Designing a nanobody against a TonB C-terminal domain

How can a binder displace water from a surface where nonpolar side chains lie among charged ones? That is the problem posed by this site on a TonB C-terminal domain-containing protein from Betaproteobacteria, where a strand runs beside a helix amid several arginines.

Target sequence: MGSPGGSVITESSASGETVDGLRGYRLAIATQARRFKRYPAQAMASGWAGSAEIRIEIDSEGRPRATTVARSSGHESLDRAALTMIEAGALRARLPESLRGKAFAVVLPVVFNLDDE

Starting nanobody: QVQLQESGGGLVQAGGSLRLSCAASGTTSGILFTGWYRQAPGKERELVAGITSGGSTEYADSVKGRFTISRDNAKNTVYLQMNSLKPEDTAVYYCAVVQIDPRNPLILNVYWGQGTQVTVSS

Predicted structure:
Amino acid sequence: MGSPGGSVITESSASGETVDGLRGYRLAIATQARRFKRYPAQAMASGWAGSAEIRIEIDSEGRPRATTVARSSGHESLDRAALTMIEAGALRARLPESLRGKAFAVVLPVVFNLDDE
Amino acid sequence: QVQLQESGGGLVQAGGSLRLSCAASGTTSGILFTGWYRQAPGKERELVAGITSGGSTEYADSVKGRFTISRDNAKNTVYLQMNSLKPEDTAVYYCAVVQIDPRNPLILNVYWGQGTQVTVSS
């Protein structure tokens, strides 16, 4: 039987050890990504805030392949800052053993809040 | 849409030098970052050196002062000059490019080369 649409493993479709691996990898990305978070200057000056959800796809060799905006913050500059932040984290994050050999995707939120600056 | 051709790996004695090249072809507009990564057997892939479109560079602590990343925009090629090589530098070295998707600026694509082996004998 062929795969339905060539889907990748996600947290909602996975079970057992794989779910734990996806959660761990999301944390690893977030940890690496924190130092790359930059509030765009014009967004800060304009009072823009919000949350973006960023999807990253990892191939079966453990390599990031595509990073996309799954849900916009409402502001393109914040969305682009979130994209580059998560991509930088994913390029540096450790792949859990349970995900080795699997193609998968994770989604991470990035929150821009003026109180944190 | 970006093809990467890596070259310059090989076997070298400790203390020697190698220069790796990563030539990009295809649709090469919108490249934000090019990085050299390495992975030794049983170890995690790590970023060794990177260069942004604006020319800013970064290096892993283990290679600072020994390795230099540079870019020739006319040839769409990024180089990694590796001097004072140590046995610990033995790994497969991979080139990776981060590009804004030409059709959708809300997508970042990463392209990876096939890797080139660097072996440093004592």

Numbering is sequential along each chain, with no antibody numbering scheme. All structures and binding outcomes here are in silico predictions, based on how a model rates the interface rather than on measurement.

The nanobody's CDR3 loop initially lies along the target's strand, Arg65 to Val69, and reaches the helix bearing Leu83, Thr84 and Glu87. Framework and CDR2 residues meet the target's arginines. Each design mutates the reference, the best nanobody so far, and is compared with it.

1. Problem: Leu108 in CDR3 makes a backbone hydrogen bond with target Thr67 and rests against target Leu83, Thr84 and Glu87. What does proline in place of Leu108 do? Solution: It is predicted to be strongly deleterious, and no reliable complex emerges. Proline lacks an amide hydrogen and restricts the backbone, so it probably disrupts pairing with the target's strand.

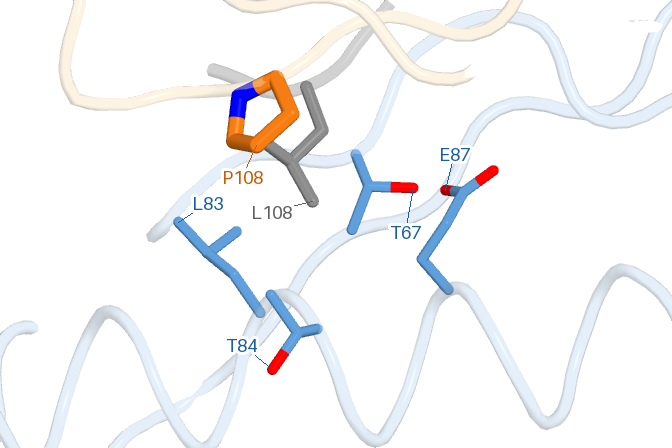
Proline in place of Leu108, overlaid on the reference pose near target Thr67, Leu83, Thr84 and Glu87, with the old side chain gray, the new one orange and target residues blue. Dashes in these pictures mark polar contacts in a single prediction; the text goes by what most predictions agree on, which may be fewer bonds.

2. Problem: Ser29 in CDR1 has no consistent contact with the target. What follows from aspartate in place of Ser29? Solution: This design greatly outperforms in silico and becomes the reference. Asp29 makes no consistent contact either, although binder Leu106 now reaches target Leu83. The contacts do not explain so large a gain; long-range attraction to the arginine-rich site is one possibility.

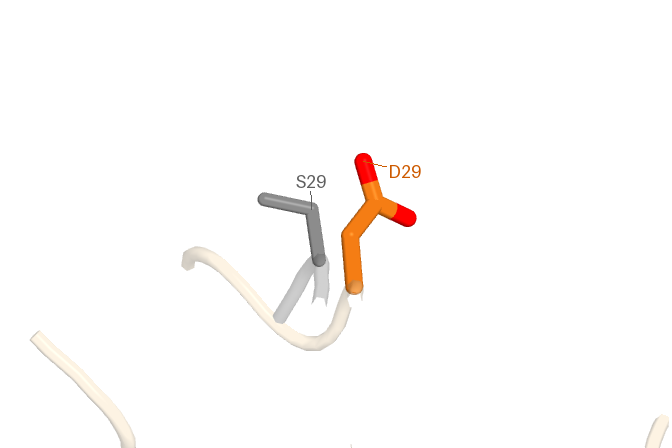
Aspartate in place of Ser29, with no target residue near enough to draw.

3. Problem: Val110 in CDR3 lies against target Pro64 and Arg65, bonding backbone to backbone with the latter. How does proline in place of Val110 fare? Solution: It is computed to be highly unfavorable. The nanobody docks differently, with Pro110 against target Tyr39, Met44, Asn113, Leu114 and Asp115. Here too, proline probably prevents the original strand pairing.

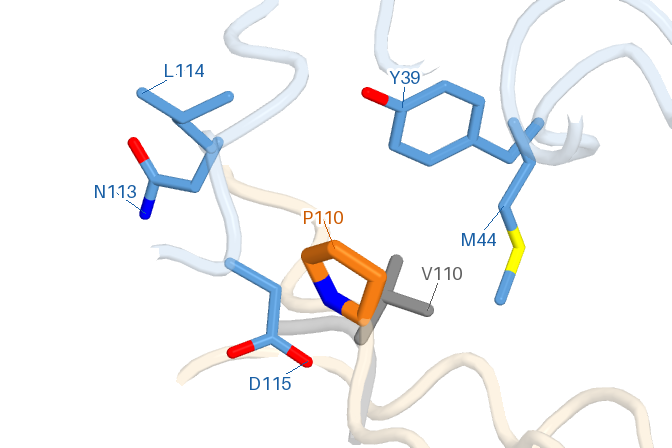
Proline in place of Val110 near target Tyr39, Met44 and Leu114, with the reference overlaid on the variant's pose.

4. Problem: Phe33 in CDR1 touches target Leu91, while Asn109 in CDR3 grazes target Arg65 and Ala66. What about arginine in place of Phe33 with serine in place of Asn109? Solution: The pair is expected to hurt badly, and the model finds no convincing pose. Arginine brings positive charge to a nonpolar contact beside target Arg92, a plausible cost, but either mutation could be responsible.

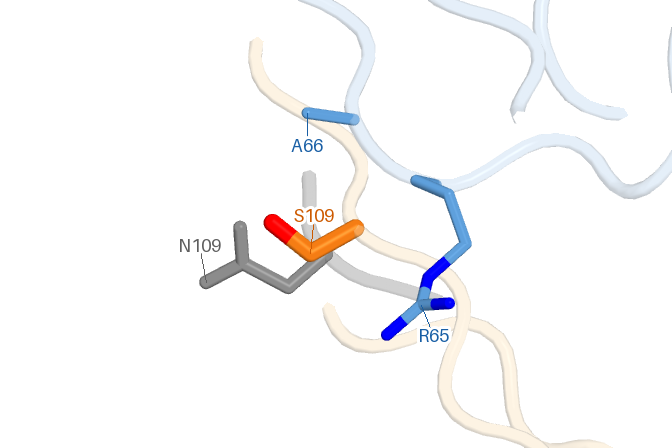
Serine in place of Asn109, overlaid on the reference pose near target Arg65 and Ala66.

5. Problem: Phe33 contacts target Leu91, and Pro105 in CDR3 brushes target Glu76, Arg80 and Leu83. What results from methionine in place of Phe33 and leucine in place of Pro105? Solution: The design underperforms severely in silico, with its placement uncertain. Both new residues are nonpolar, so the loss may reflect the missing aromatic ring, a looser loop, or both.

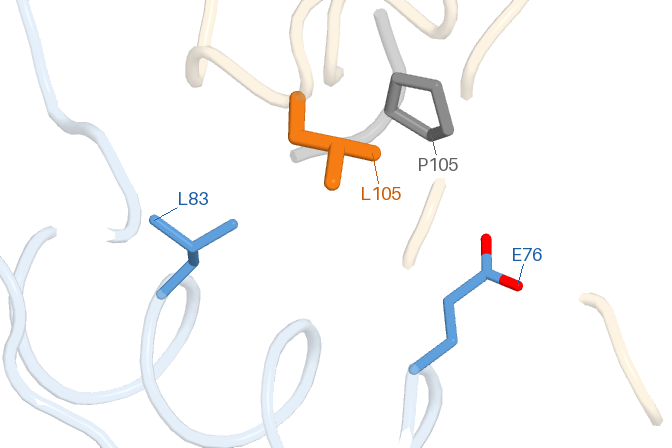
Leucine in place of Pro105, with target Glu76 and Leu83.

6. Problem: Val110 pairs with the backbone of target Arg65 and touches target Pro64. What is the effect of aspartate in place of Val110? Solution: The prediction is strongly deleterious, without a dependable pose. Despite the neighboring arginine, aspartate would probably be partly buried near target Glu87 and Leu91, and it is a poor strand former.

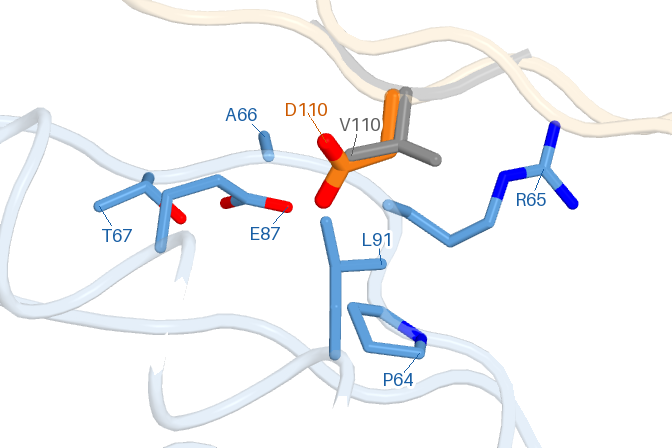
Aspartate in place of Val110, overlaid on the reference pose near target Pro64, Arg65, Glu87 and Leu91.

7. Problem: Ile107 in CDR3 leans on target Thr68. How does threonine in place of Ile107 compare? Solution: It is computed to be very unfavorable, and no binding mode is clear. Threonine keeps the beta branch, a fork next to the backbone, but is smaller and more polar. This suggests that nonpolar bulk matters here.

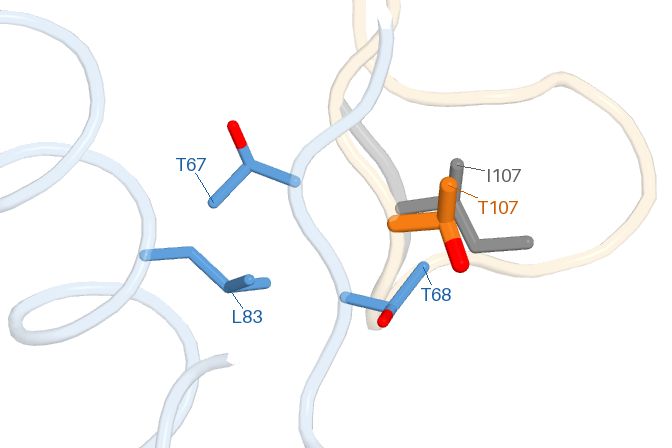
Threonine in place of Ile107, with target Thr67, Thr68 and Leu83.

8. Problem: Leu106 in CDR3 touches target Val69 and Leu83, and Ile107 touches target Thr68. What happens with valine in place of Leu106 and leucine in place of Ile107? Solution: Together they are expected to help, and both enter the reference. Val106 keeps the contact with target Val69, Leu107 keeps that with target Thr68, and binder Leu108 regains contact with target Thr84. The loop may sit better along the strand, though neither mutation can be credited alone.

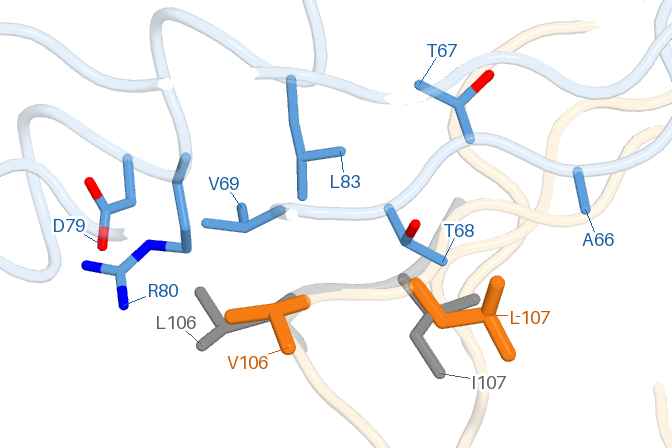
Valine in place of Leu106 and leucine in place of Ile107, with target Thr68, Val69 and Leu83 among the residues drawn.

9. Problem: In this reference, Phe33 only skims target Arg92. What does tryptophan in place of Phe33 do? Solution: It is predicted to be beneficial and is carried forward. Trp33 settles against target Leu91, probably because its larger ring system spans the gap to this nonpolar side chain.

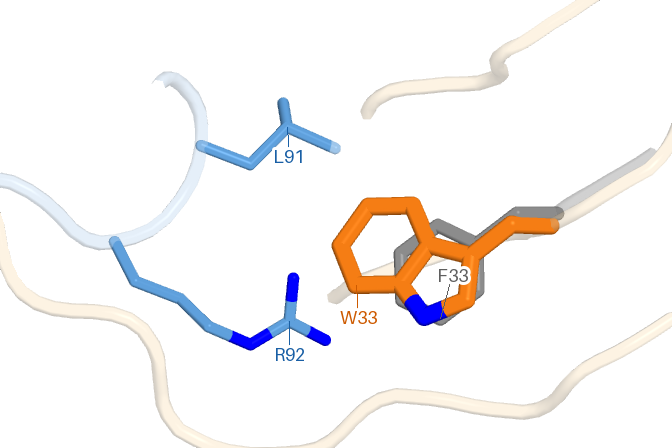
Tryptophan in place of Phe33, with target Leu91 and Arg92.

10. Problem: Glu58 in CDR2 forms a salt bridge with target Arg92, and Leu108 contacts both the target's strand and its helix. What comes of phenylalanine in place of Glu58 with threonine in place of Leu108? Solution: The combination is expected to hurt greatly, leaving no trustworthy pose. It removes a charge partner and shortens a side chain that reaches the helix, and either could account for the loss.

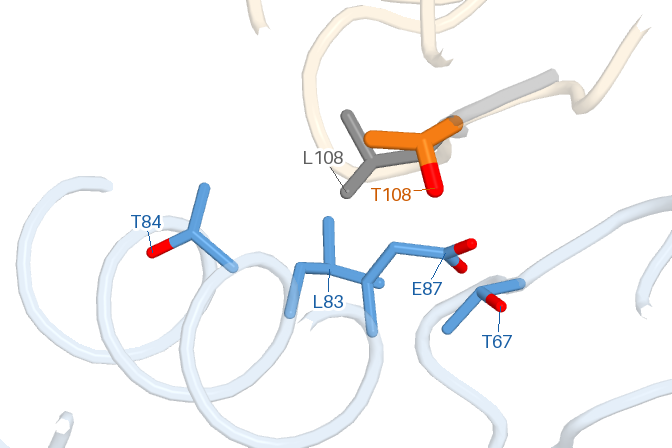
Threonine in place of Leu108, overlaid on the reference pose near target Thr67, Leu83, Thr84 and Glu87.

11. Problem: Leu32 in CDR1 lightly touches target Thr84, and Pro105 grazes target Glu76, Arg80 and Leu83. How do arginine in place of Leu32 and glutamate in place of Pro105 fare? Solution: They underperform by a wide margin in silico, and the docking is unresolved. Such faint contacts explain little. Both designs that replace Pro105 fare poorly, hinting that it shapes the loop, but each carries a second mutation.

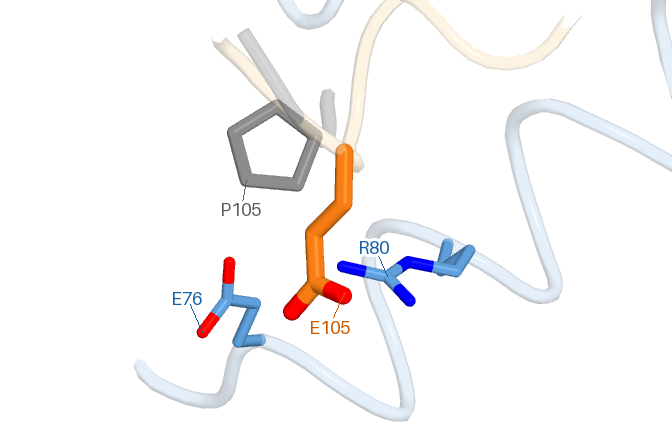
Glutamate in place of Pro105, overlaid on the reference pose near target Glu76 and Arg80.

12. Problem: Trp33 rests on target Leu91, and Asn109 just reaches target Arg65. What about tyrosine in place of Trp33 with aspartate in place of Asn109? Solution: This pair is computed to be highly unfavorable and yields no credible complex. Tyrosine may cover the leucine less well, or aspartate may unsettle the paired strand; the two effects cannot be separated.

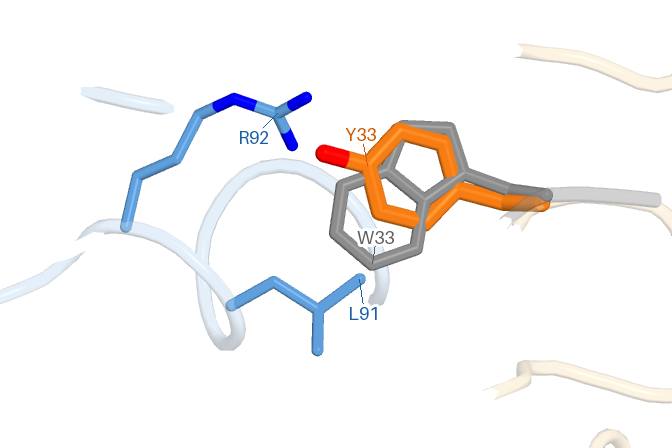
Tyrosine in place of Trp33, overlaid on the reference pose near target Leu91 and Arg92.

13. Problem: Leu107 now only brushes target Ala66, Thr67, Thr68 and Leu83, while Val110 contacts target Pro64 and Arg65. What follows from tyrosine in place of both Leu107 and Val110? Solution: The design is predicted to be neutral, so the reference stands. Tyr107 lies against target Ala66 and Thr68. Tyr110 keeps the backbone bond to target Arg65, hydrogen-bonds to target Thr67 and reaches target Glu87 and Leu91. Meanwhile, binder Glu44 loses its packing against target Arg94, and binder Leu108 against target Thr84. Gains and losses may cancel.

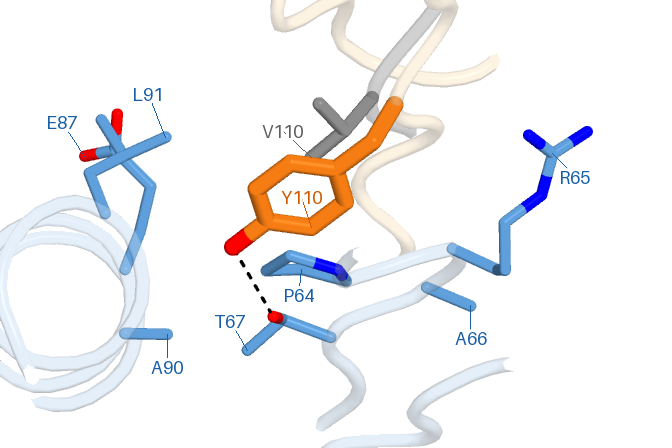
Tyrosine in place of Val110, with target Pro64, Arg65, Thr67, Glu87 and Leu91 among the residues drawn.

14. Problem: Val98 in CDR3 sits against target Glu87 and Leu91. What is the effect of lysine in place of Val98? Solution: It is expected to hurt severely, and the model cannot place the binder with confidence. Although lysine could in principle pair with the glutamate, this spot probably has too little room or water for a long, charged side chain.

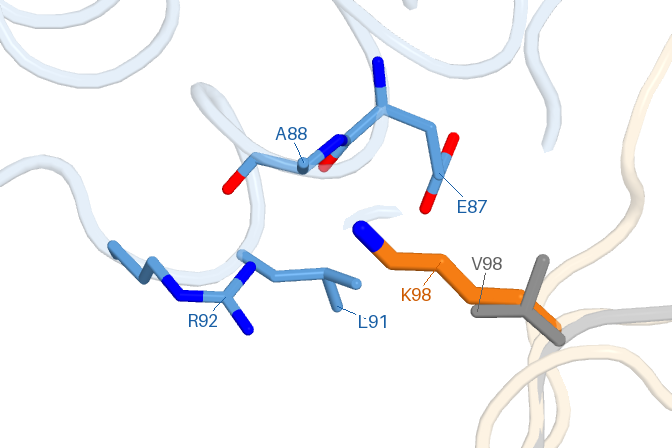
Lysine in place of Val98, overlaid on the reference pose near target Glu87, Ala88, Leu91 and Arg92.

15. Problem: Leu108 bonds to the backbone of target Thr67 and covers target Leu83, Thr84 and Glu87. How does asparagine in place of Leu108 compare? Solution: It performs about equally in silico and is not adopted. Asn108 keeps the backbone bond and contacts with target Leu83 and Glu87, adding a hydrogen bond to the glutamate, while binder Leu107 closes on target Thr68. Asparagine has roughly leucine's shape, and its new bond may offset the lost nonpolar contact.

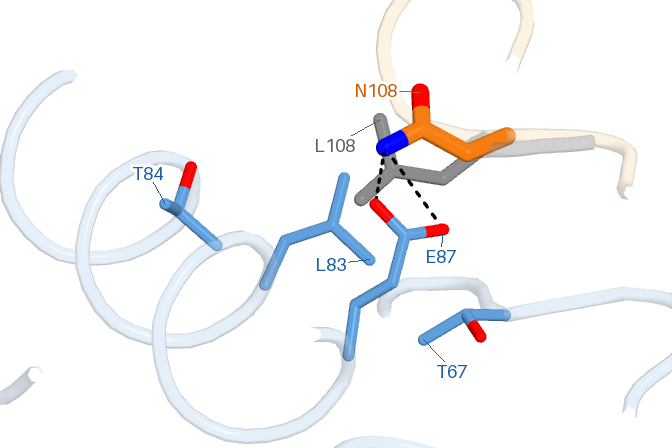
Asparagine in place of Leu108, with target Thr67, Leu83, Thr84 and Glu87.

16. Problem: With Leu108 still bridging target Thr67 and the helix, what does valine in place of Leu108 do? Solution: It is computed to be unfavorable. Val108 retains the backbone bond and touches target Glu87, but loses target Leu83 and Thr84. Given the asparagine result, reach seems to matter more here than nonpolar character.

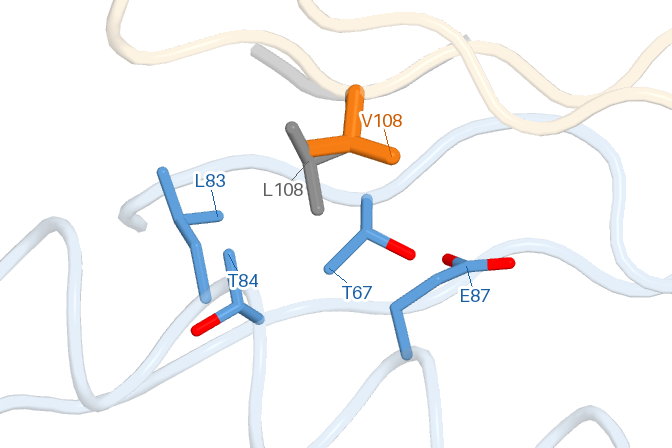
Valine in place of Leu108, with target Thr67, Leu83, Thr84 and Glu87.

17. Problem: Trp33 contacts target Leu91. Val106 touches target Val69, and its backbone hydrogen-bonds to target Thr68 and Val69. What results from histidine in place of Trp33 and leucine in place of Val106? Solution: The pair is predicted to be strongly deleterious, with no settled pose. Earlier references accommodate Leu106, so suspicion falls on the smaller, more polar histidine, although neither mutation is tested alone.

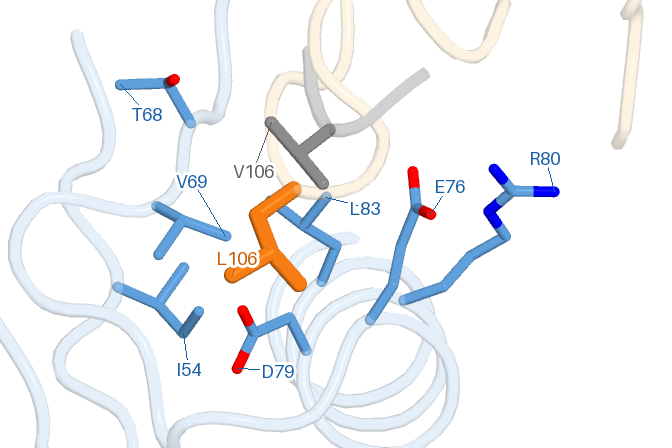
Leucine in place of Val106, overlaid on the reference pose near target Thr68, Val69 and Leu83.

18. Problem: Glu58 pairs with target Arg92. What happens with glutamine in place of Glu58? Solution: This design underperforms sharply in silico, and its binding mode is uncertain. Glutamine preserves the size but removes the charge, which points to the salt bridge as an important anchor.

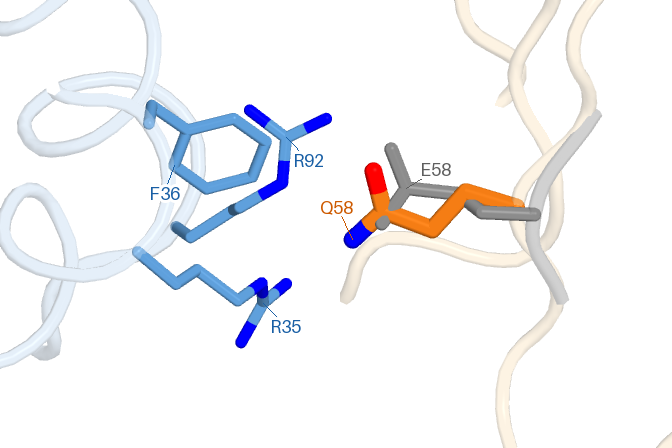
Glutamine in place of Glu58, overlaid on the reference pose near target Arg35, Phe36 and Arg92.

19. Problem: Leu107 grazes the target's strand and Leu83, while Leu108 bonds to target Thr67 and contacts the helix. How do tyrosine in place of Leu107 and valine in place of Leu108 fare together? Solution: They are expected to hurt greatly. The pose shifts: Tyr107 meets target Arg80, Ala81 and Thr84, and Val108 trades its bond with target Thr67 for one with target Thr84. Binder Trp33 leaves target Leu91 for Phe36 and Arg92. Valine alone is already unfavorable, and the bulky tyrosine may help pull the weakened loop off the strand.

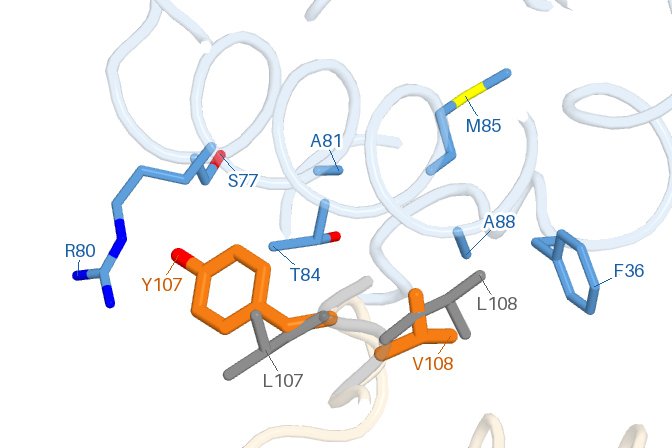
Tyrosine in place of Leu107 and valine in place of Leu108 near target Arg80, Ala81 and Thr84, with the reference overlaid on the variant's pose.

The best nanobody overall is design 9, carrying Asp29, Trp33, Val106 and Leu107. It far outperforms the start in silico, and its interface is predicted with confidence.

Final nanobody: QVQLQESGGGLVQAGGSLRLSCAASGTTDGILWTGWYRQAPGKERELVAGITSGGSTEYADSVKGRFTISRDNAKNTVYLQMNSLKPEDTAVYYCAVVQIDPRNPVLLNVYWGQGTQVTVSS

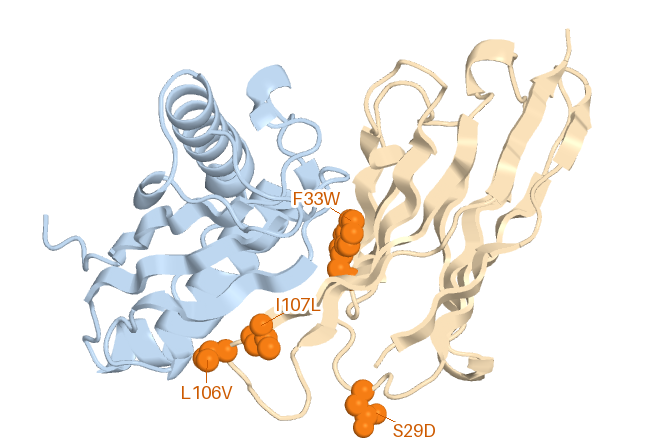
The whole final complex, with the target pale blue, the binder pale orange and side chains that differ from the start as orange spheres.

The predictions favor a CDR3 whose backbone at positions 106, 108 and 110 pairs with target Val69, Thr67 and Arg65. Valine at 106 and leucine at 107 work well together, and 108 needs enough reach to meet the target's helix, as leucine and asparagine have. Target Leu91 is best served by tryptophan at binder position 33, with compact valine at 98.

Around this core, the predictions favor acidic residues: binder Glu58 for target Arg92, and Asp29 for reasons the contacts leave open. Binder Glu44, never mutated, pairs with target Arg94 and Arg100, while binder Tyr37, Arg45 and Trp112 add hydrogen bonds to the target's backbone. The changes to avoid, on these predictions, are proline at 108 or 110, aspartate at 110, lysine at 98, threonine at 107, valine at 108 and loss of the charge at 58.